# Minibinder variants against a plant CMP/dCMP-type deaminase

The surface covered by the binder combined a hydrophobic patch of methionine, isoleucine and phenylalanine side chains with a rim of polar and charged residues. It belonged to a CMP/dCMP-type deaminase domain-containing protein from land plants (Embryophyta). The binder, a helical protein of 72 residues, met it mainly with its first two helices.

Target sequence: MSATAFMELALDQAKFALDNLEVPVGCVIVEDGKVIASGSNRTNATRNATRHAEMEAIDILLQEWQSIGLDQTLVADKFAGCDLYVTCEPCIMCASALSILGIREVYFGCPNDKFGGCGSVMSLHESLSSDDLTGSQDTRSRGFKCTGGIMAEEAVALFRNFYEQGNPNAPKPHRPVRVDQQ

Starting binder sequence: PSIRQRFVEYIAIEILAFYNGDYDYGVDEEDLDYEDEELIQKALNDFVEALKRLGYTKEQAEEEFEKFLKSR

Modelled complex:
Amino acid sequence: MSATAFMELALDQAKFALDNLEVPVGCVIVEDGKVIASGSNRTNATRNATRHAEMEAIDILLQEWQSIGLDQTLVADKFAGCDLYVTCEPCIMCASALSILGIREVYFGCPNDKFGGCGSVMSLHESLSSDDLTGSQDTRSRGFKCTGGIMAEEAVALFRNFYEQGNPNAPKPHRPVRVDQQ
Amino acid sequence: PSIRQRFVEYIAIEILAFYNGDYDYGVDEEDLDYEDEELIQKALNDFVEALKRLGYTKEQAEEEFEKFLKSR
């Protein structure tokens, strides 16, 4: 299955987020050519700023692998075989987490100019030292390859729709009728 | 500033931007409210959650957030 096909699935998750008045970001995690988890933004529904699409998908896998008894070493081995497709460049929080968990590759759609951690504000995918990212000397970070611009125009269109309609579920509702709000 | 100082600062700013407005593309950093105690407590809780995923203890994350607030 091509990178475009997986990004289309990530865009379906982003459309789900839009329909639920969430920031329209979606992702899928792929292992051996199969989608093994998906996520959409849920920060407003959960009133938790950390519940980005990436973190939702990651937590599905962590819960699943923990339930079958994989320890942290085996979890890292599993993530090393996984690719993430996300409609928007991972933010600094998500890029840091992906680096610590050991994701293999990340494919993204549109850039995240304000908070992007995969090239826009910081390049945490290129970090070689885990001591720079963690509170523990025992944590390892390998970095990961990033490829952006996959169906970027479709991702931008979802953001335009989101900001034009406004979001009454946000902690401070966003005003409609804005364009180019990135 | 070190890489650690920079990403901690941006994580805190992103979380505060969510609580002050439109989360991913919302309020400019200059418009953030650093004196709303209820908002700050919610932001701290999420910040601790985020940093624990990066191997920080709760106490380490709380210390980093306090340093961030003092710098603002």

Every binding outcome here was predicted from a modeled interface, and the structures too were computed rather than measured. Each variant was built on the running best and compared with it. Mutations always refer to the binder.

## N20G + E49L

Binder Asn20 in helix 1 had no lasting target contact, while Glu49 in helix 2 hydrogen-bonded to target Asn48 and Thr50 and formed a salt bridge with Arg51. The variant ranked far worse than the start. Neither new residue engaged the target, and the binder shifted. Losing the glutamate's polar contacts was a likely cause, although glycine may also have loosened helix 1.

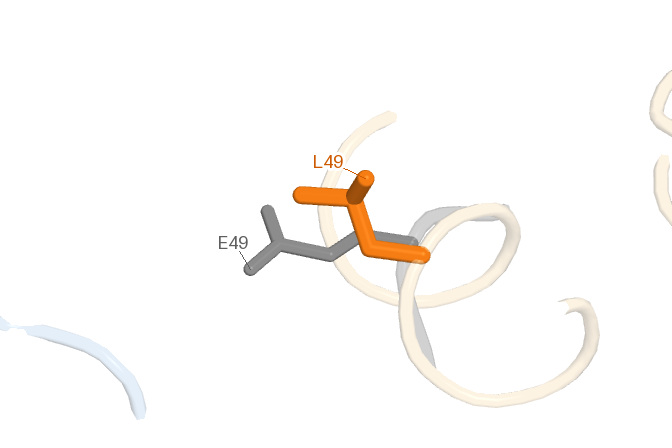
E49L, with the old side chain in gray and the new in orange; target residues, blue in other close-ups, were too distant to draw. Only one of the repeated predictions is pictured each time, with dashes for its possible hydrogen bonds; the text goes by what most predictions agree on, which may be fewer bonds.

## D24N

Asp24, in the binder loop after helix 1, only grazed target Tyr163. Its replacement was predicted to be helpful, and the variant became the running best. Asn24 rested against target Phe162 and Tyr163, and its backbone hydrogen-bonded to the latter. A neutral residue probably suited this aromatic patch better than a carboxylate, which is costly to take out of water.

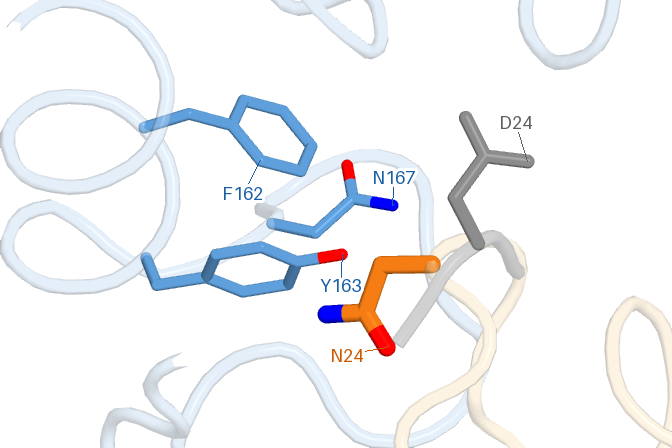
D24N beside target Phe162, Tyr163 and Asn167.

## R6L + E49P

Binder Arg6 in helix 1 lay against target Met122, and binder Glu49 held target Asn48, Thr50 and Arg51. Predicted binding was much weaker with the pair. Leu6 still reached Met122, but Pro49 kept none of the glutamate's contacts, and the binder moved. Proline may also have distorted helix 2, though the two mutations were not separated.

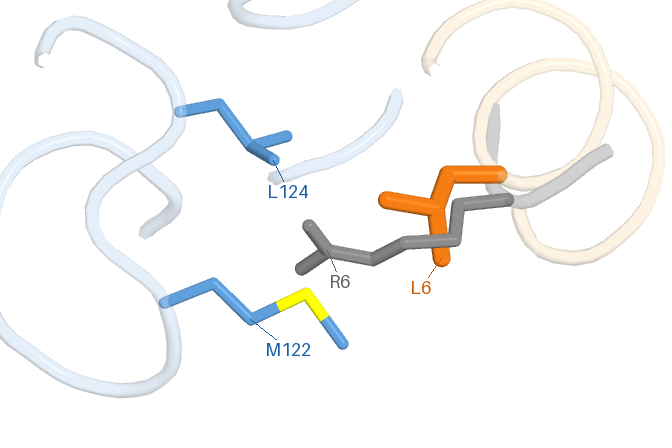
R6L near target Met122 and Leu124.

## F18Y

Phe18, late in binder helix 1, sat against target Thr43 and Ala49. Adding a hydroxyl was expected to reduce affinity sharply. Tyr18 gained hydrogen bonds to target Asn44 and the Thr43 backbone, yet the binder shifted and its loop residues Asp22 and Tyr23 lost contacts. The site may have had no room for the hydroxyl without disturbing its neighbors.

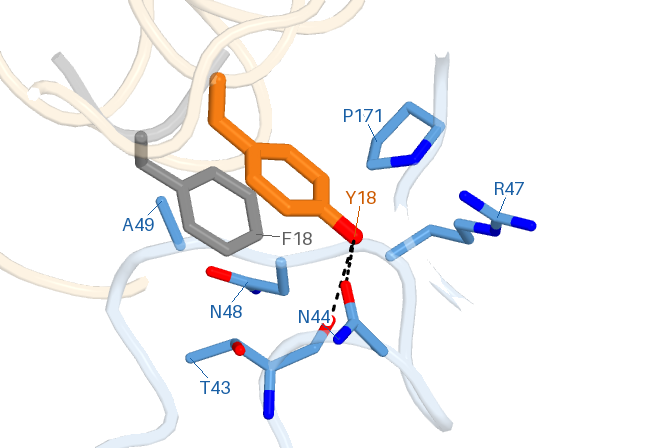
F18Y among target Thr43, Asn44, Ala49 and Pro171.

## D22N + A50I

Binder loop residue Asp22 touched target Ala170 and hydrogen-bonded through its backbone to Asn167. Binder Ala50 in helix 2 touched target Met93. Together the mutations were predicted to be harmless but no improvement, and were not kept. Asn22 lost the loop contacts, while Ile50 added target Met55. The effects may have cancelled, or both may have been small.

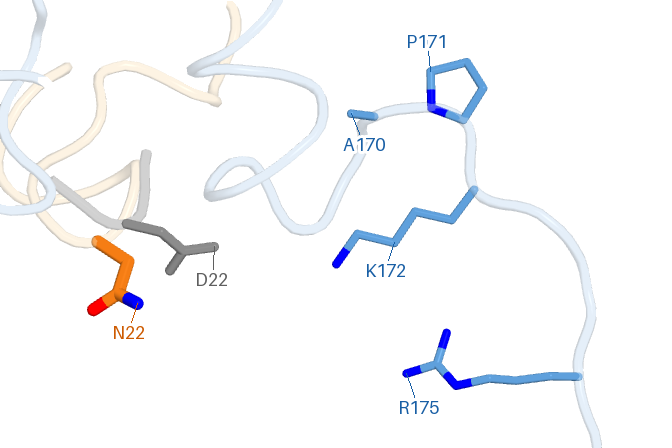
D22N near target Ala170, Pro171 and Lys172.

## A17K

The methyl group of Ala17 in binder helix 1 met target Phe115. The lysine variant underperformed badly in silico. Lys17 found no stable partner, and binder Tyr10, Asp22 and Tyr23 each lost a contact. A long, charged side chain probably could not settle where alanine had fitted against the ring.

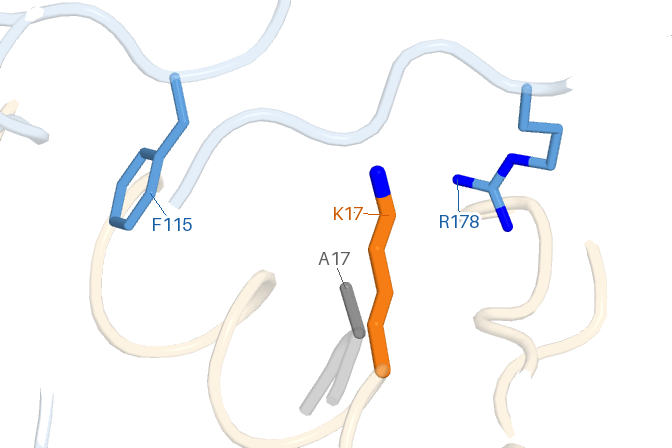
A17K with target Phe115 and Arg178.

## E49Q

This mutation removed the charge of binder Glu49, the partner of target Asn48, Thr50 and Arg51, while preserving its approximate shape. It ranked far worse. Gln49 retained only the hydrogen bond to Asn48, and the binder shifted. With no second mutation involved, this pointed to the carboxylate and its salt bridge, consistent with the leucine and proline variants.

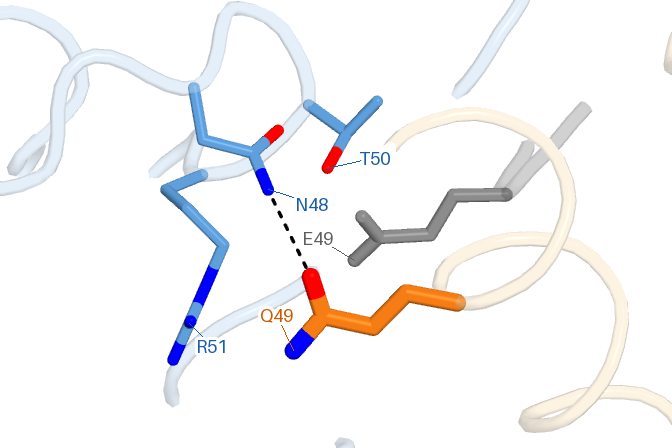
E49Q facing target Asn48, Thr50 and Arg51.

## E14H + D22L

Binder Glu14 in helix 1 lay against target Cys91 and Phe115, while binder Asp22 contacted target Asn167 and Ala170. The combination was predicted to be very harmful. The binder could not be placed reliably, so no contacts were available to explain the result or assign it to either mutation.

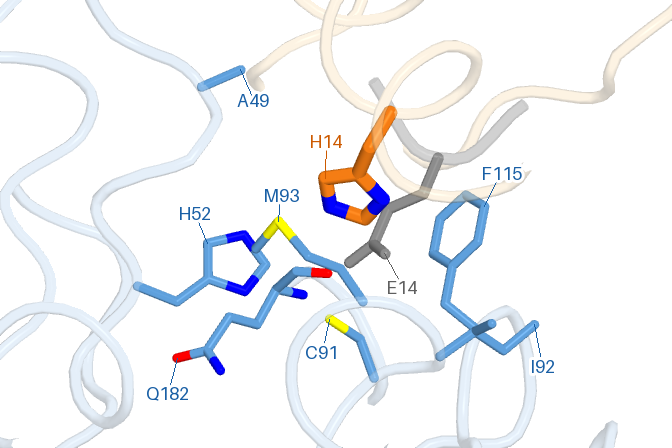
E14H with target His52, Cys91, Met93 and Phe115.

## F7M

Phe7 in binder helix 1 contacted target Met122 and Leu133. Methionine outperformed it in silico and joined D24N in the running best. Met7 kept both contacts and also reached target Ile92 and Ser96. An aliphatic chain probably followed this hydrophobic surface more easily than a rigid, flat ring.

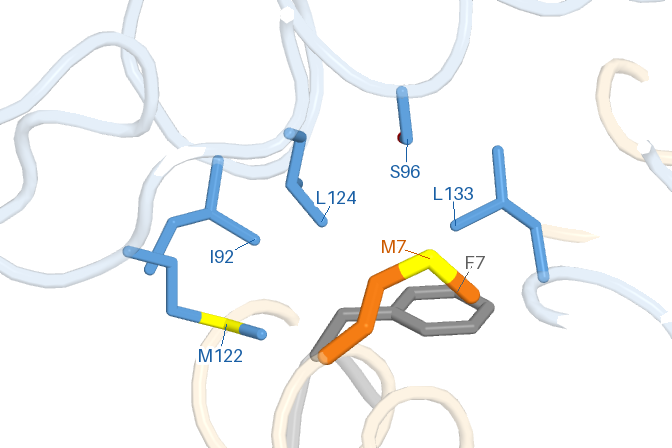
F7M among target Ile92, Ser96, Met122 and Leu133.

## R53K

Arg53 in binder helix 2 formed a salt bridge with target Asp59 and leaned on Met55, close to the like charge of target Arg51. Predicted binding was essentially unchanged, so arginine stayed. Lys53 preserved both favorable contacts and no longer approached Arg51. Either long, positive side chain appeared adequate.

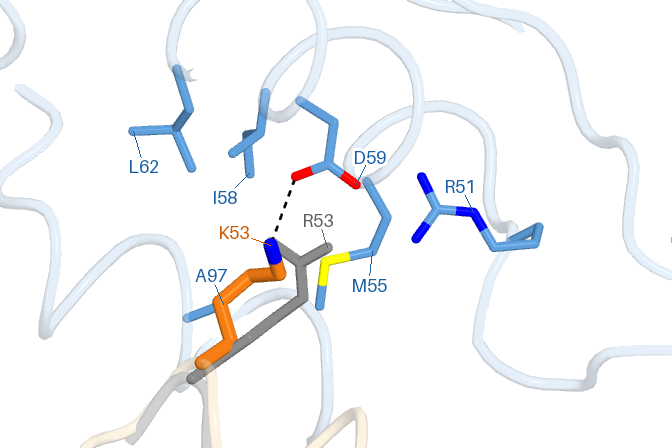
R53K near target Arg51, Met55 and Asp59.

## I11M

Ile11 in binder helix 1 touched target Ile92 and Met93. The variant ranked level with the running best and was not carried forward. Met11 contacted only Met93, while binder Ile3, Asp46 and Tyr56 gained contacts elsewhere. The position seemed to accept either hydrophobic shape.

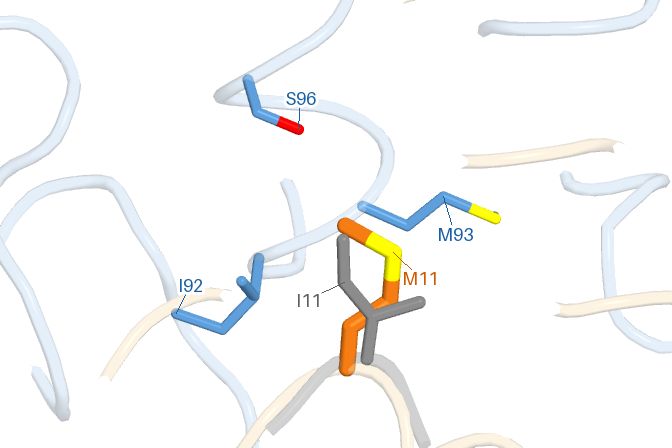
I11M beside target Ile92, Met93 and Ser96.

## E14Q

Binder Glu14, which rested on target Cys91 and Phe115, was changed on its own. The mutation was expected to leave affinity about the same, and glutamate was retained. Gln14 kept both contacts, suggesting that shape mattered more than charge here, in contrast to binder position 49.

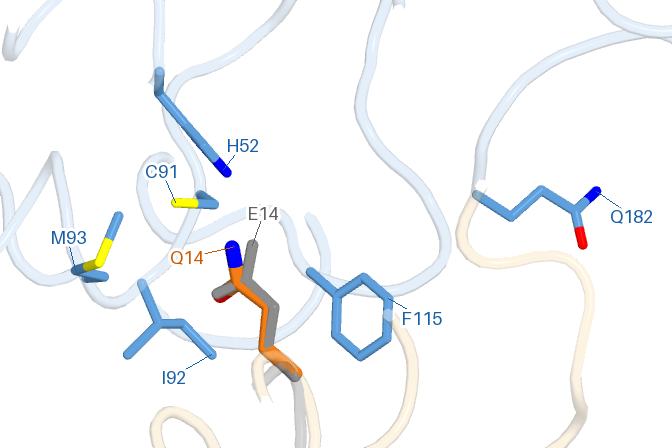
E14Q near target His52, Cys91 and Phe115.

## D28E

Binder loop residue Asp28 formed a salt bridge with target Lys114. Lengthening it was predicted to be harmless, without displacing the running best. Glu28 only brushed Lys114, while binder Tyr25 gained contacts with target Phe162 and His174. Either the bridge contributed little or the new packing made up for it.

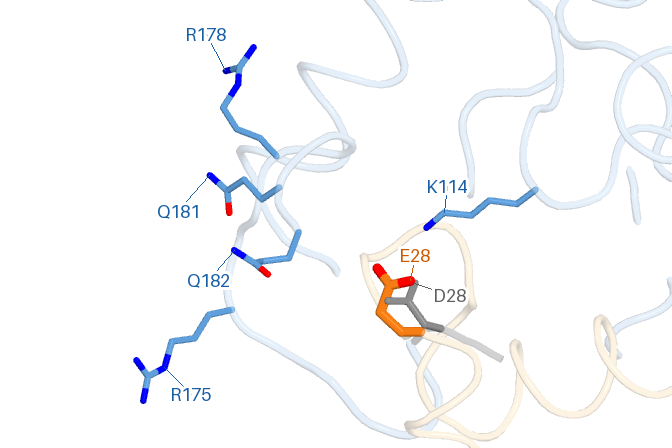
D28E with target Lys114, Arg175 and Arg178.

## M7I + D22Y

Binder Met7 touched target Ile92, Ser96, Met122 and Leu133, and binder Asp22 by then touched only target Ala170. The pair performed about as well as the running best in silico and was set aside. Ile7 exchanged Ser96 for target Leu124, and Tyr22 made no persistent contact. This suggested that aliphatic packing at position 7 mattered more than reaching Ser96 in particular.

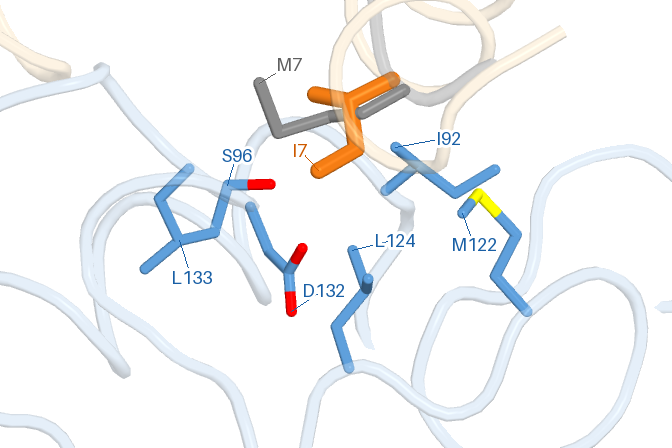
M7I among target Ile92, Met122, Leu124 and Leu133.

## D22Y + N24P

In the binder loop, Asp22 touched target Ala170, while Asn24 lay against target Tyr163 and made a backbone hydrogen bond to it. Predicted binding was stronger, and both mutations entered the running best. Tyr22 merely skimmed target His174, but Pro24 nestled against target Val23 and Phe162, and binder Tyr25 also reached Phe162. Proline may have added nonpolar contact and stiffened the loop, although it was never tested without Tyr22.

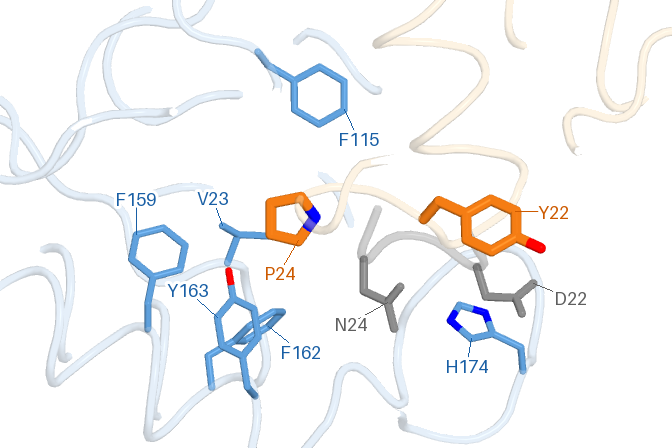
N24P and D22Y with target Val23, Phe162, Tyr163 and His174.

## Y19R + D33L

Tyr19 in binder helix 1 hydrogen-bonded to the backbone of target Arg47 and rested on Pro171. Binder loop residue Asp33 formed a salt bridge with target Lys172. The variant ranked far worse. Arg19 kept the hydrogen bond but lost Pro171, and Leu33 had no stable partner. Binder Tyr10, Ala17 and Tyr23 also lost contacts. The missing ring, the missing bridge or both could have been responsible.

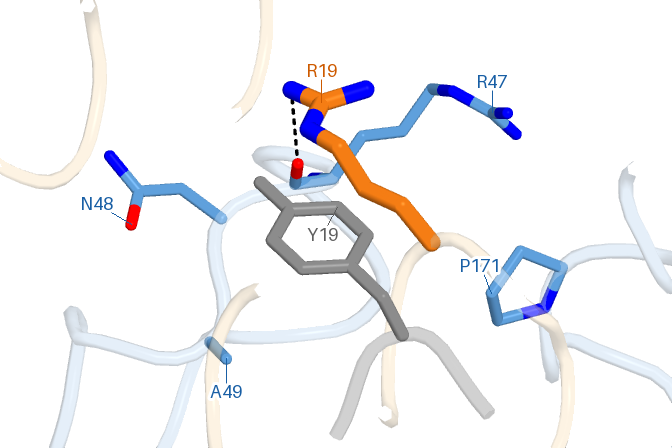
Y19R beside target Arg47, Ala49 and Pro171.

## Y10R + D46A

Tyr10 in binder helix 1 covered target Ile92, Val121 and Met122. Binder Asp46 in helix 2 touched target Asn48 and Ala49, hydrogen-bonding to the latter's backbone. These mutations were expected to reduce affinity greatly. The binder docked differently, with Arg10 reaching target Thr50, Met55 and Asp59, and Ala46 just grazing target Met122. Removing a hydrophobic and a polar anchor together probably undermined the original arrangement, and the new salt bridge to Asp59 did not compensate.

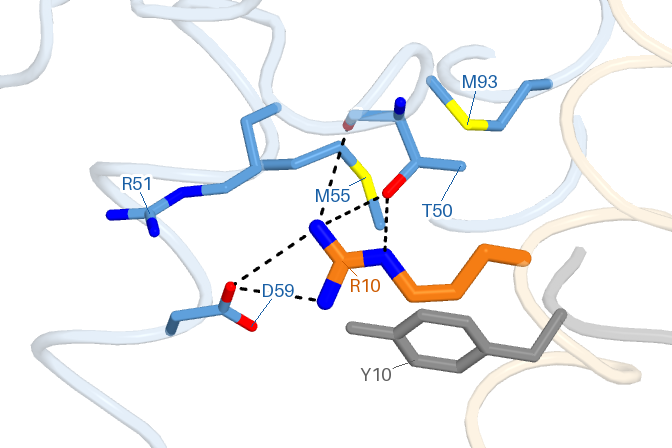
Y10R with target Thr50, Met55 and Asp59, the old binder overlaid on the new pose.

## F18V + N20Q

Binder Phe18 contacted target Thr43, Asn44, Ala49 and Pro171, whereas binder Asn20 hardly reached target Lys172 and His174. The ranking was about the same, and the running best stood. Val18 kept Thr43 and Ala49, and Gln20 remained peripheral. Binder Tyr19 and Tyr23 gained contacts as Pro24 lost its own, so local rearrangement may have offset the smaller side chain.

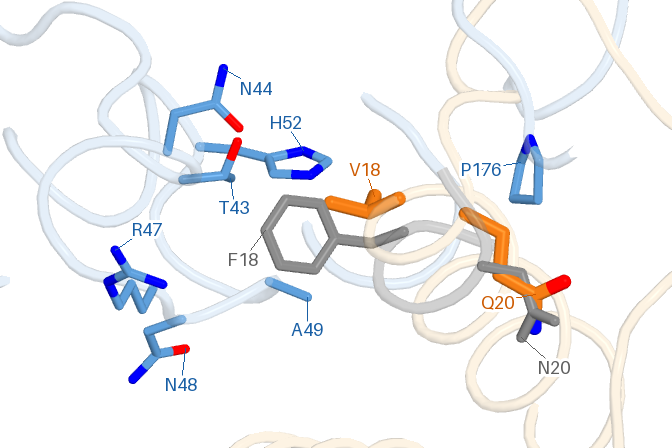
F18V and N20Q near target Thr43, Asn44, Ala49 and His52.

## F7M + D22Y + D24P

The overall best design came from the D22Y + N24P variant. It carried F7M, D22Y and D24P relative to the start, position 24 having passed through asparagine. It ranked far better than the start, and its interface was predicted with confidence.

Final binder sequence: PSIRQRMVEYIAIEILAFYNGYYPYGVDEEDLDYEDEELIQKALNDFVEALKRLGYTKEQAEEEFEKFLKSR

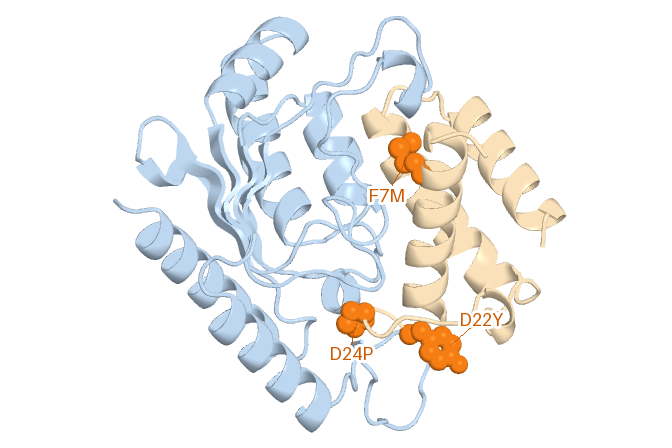
The final complex, with the target in pale blue, the binder in pale orange and side chains that differ from the start as orange spheres.

## What the predictions favored

Binder helix 1 carried the main hydrophobic contact, with positions 7, 10 and 11 covering the patch around target Ile92, Met93 and Met122. The predictions favored methionine over phenylalanine at 7 and accepted isoleucine there in a paired variant. Tyrosine remained at 10, and either isoleucine or methionine served at 11. Beside target Phe115, they favored alanine at 17 and allowed glutamate or glutamine at 14. Position 18 suited a nonpolar side chain, phenylalanine or, alongside N20Q, valine.

In the following loop, they favored an uncharged residue at binder position 24, facing target Phe162 and Tyr163, with proline plus Tyr22 ranking best. On helix 2, the clearest preference was for binder Glu49 opposite target Asn48, Thr50 and Arg51. Arginine or lysine at binder position 53 complemented target Asp59.

The single mutations to avoid, by these predictions, were lysine at 17, tyrosine at 18 and loss of the charge at 49. Replacing binder Tyr10 and Asp46 together, or Tyr19 and Asp33, was also strongly disfavored, as was E14H + D22L, although each residue's share stayed unresolved. New hydrogen bonds or salt bridges brought no predicted benefit in the variants where they came with a displaced binder.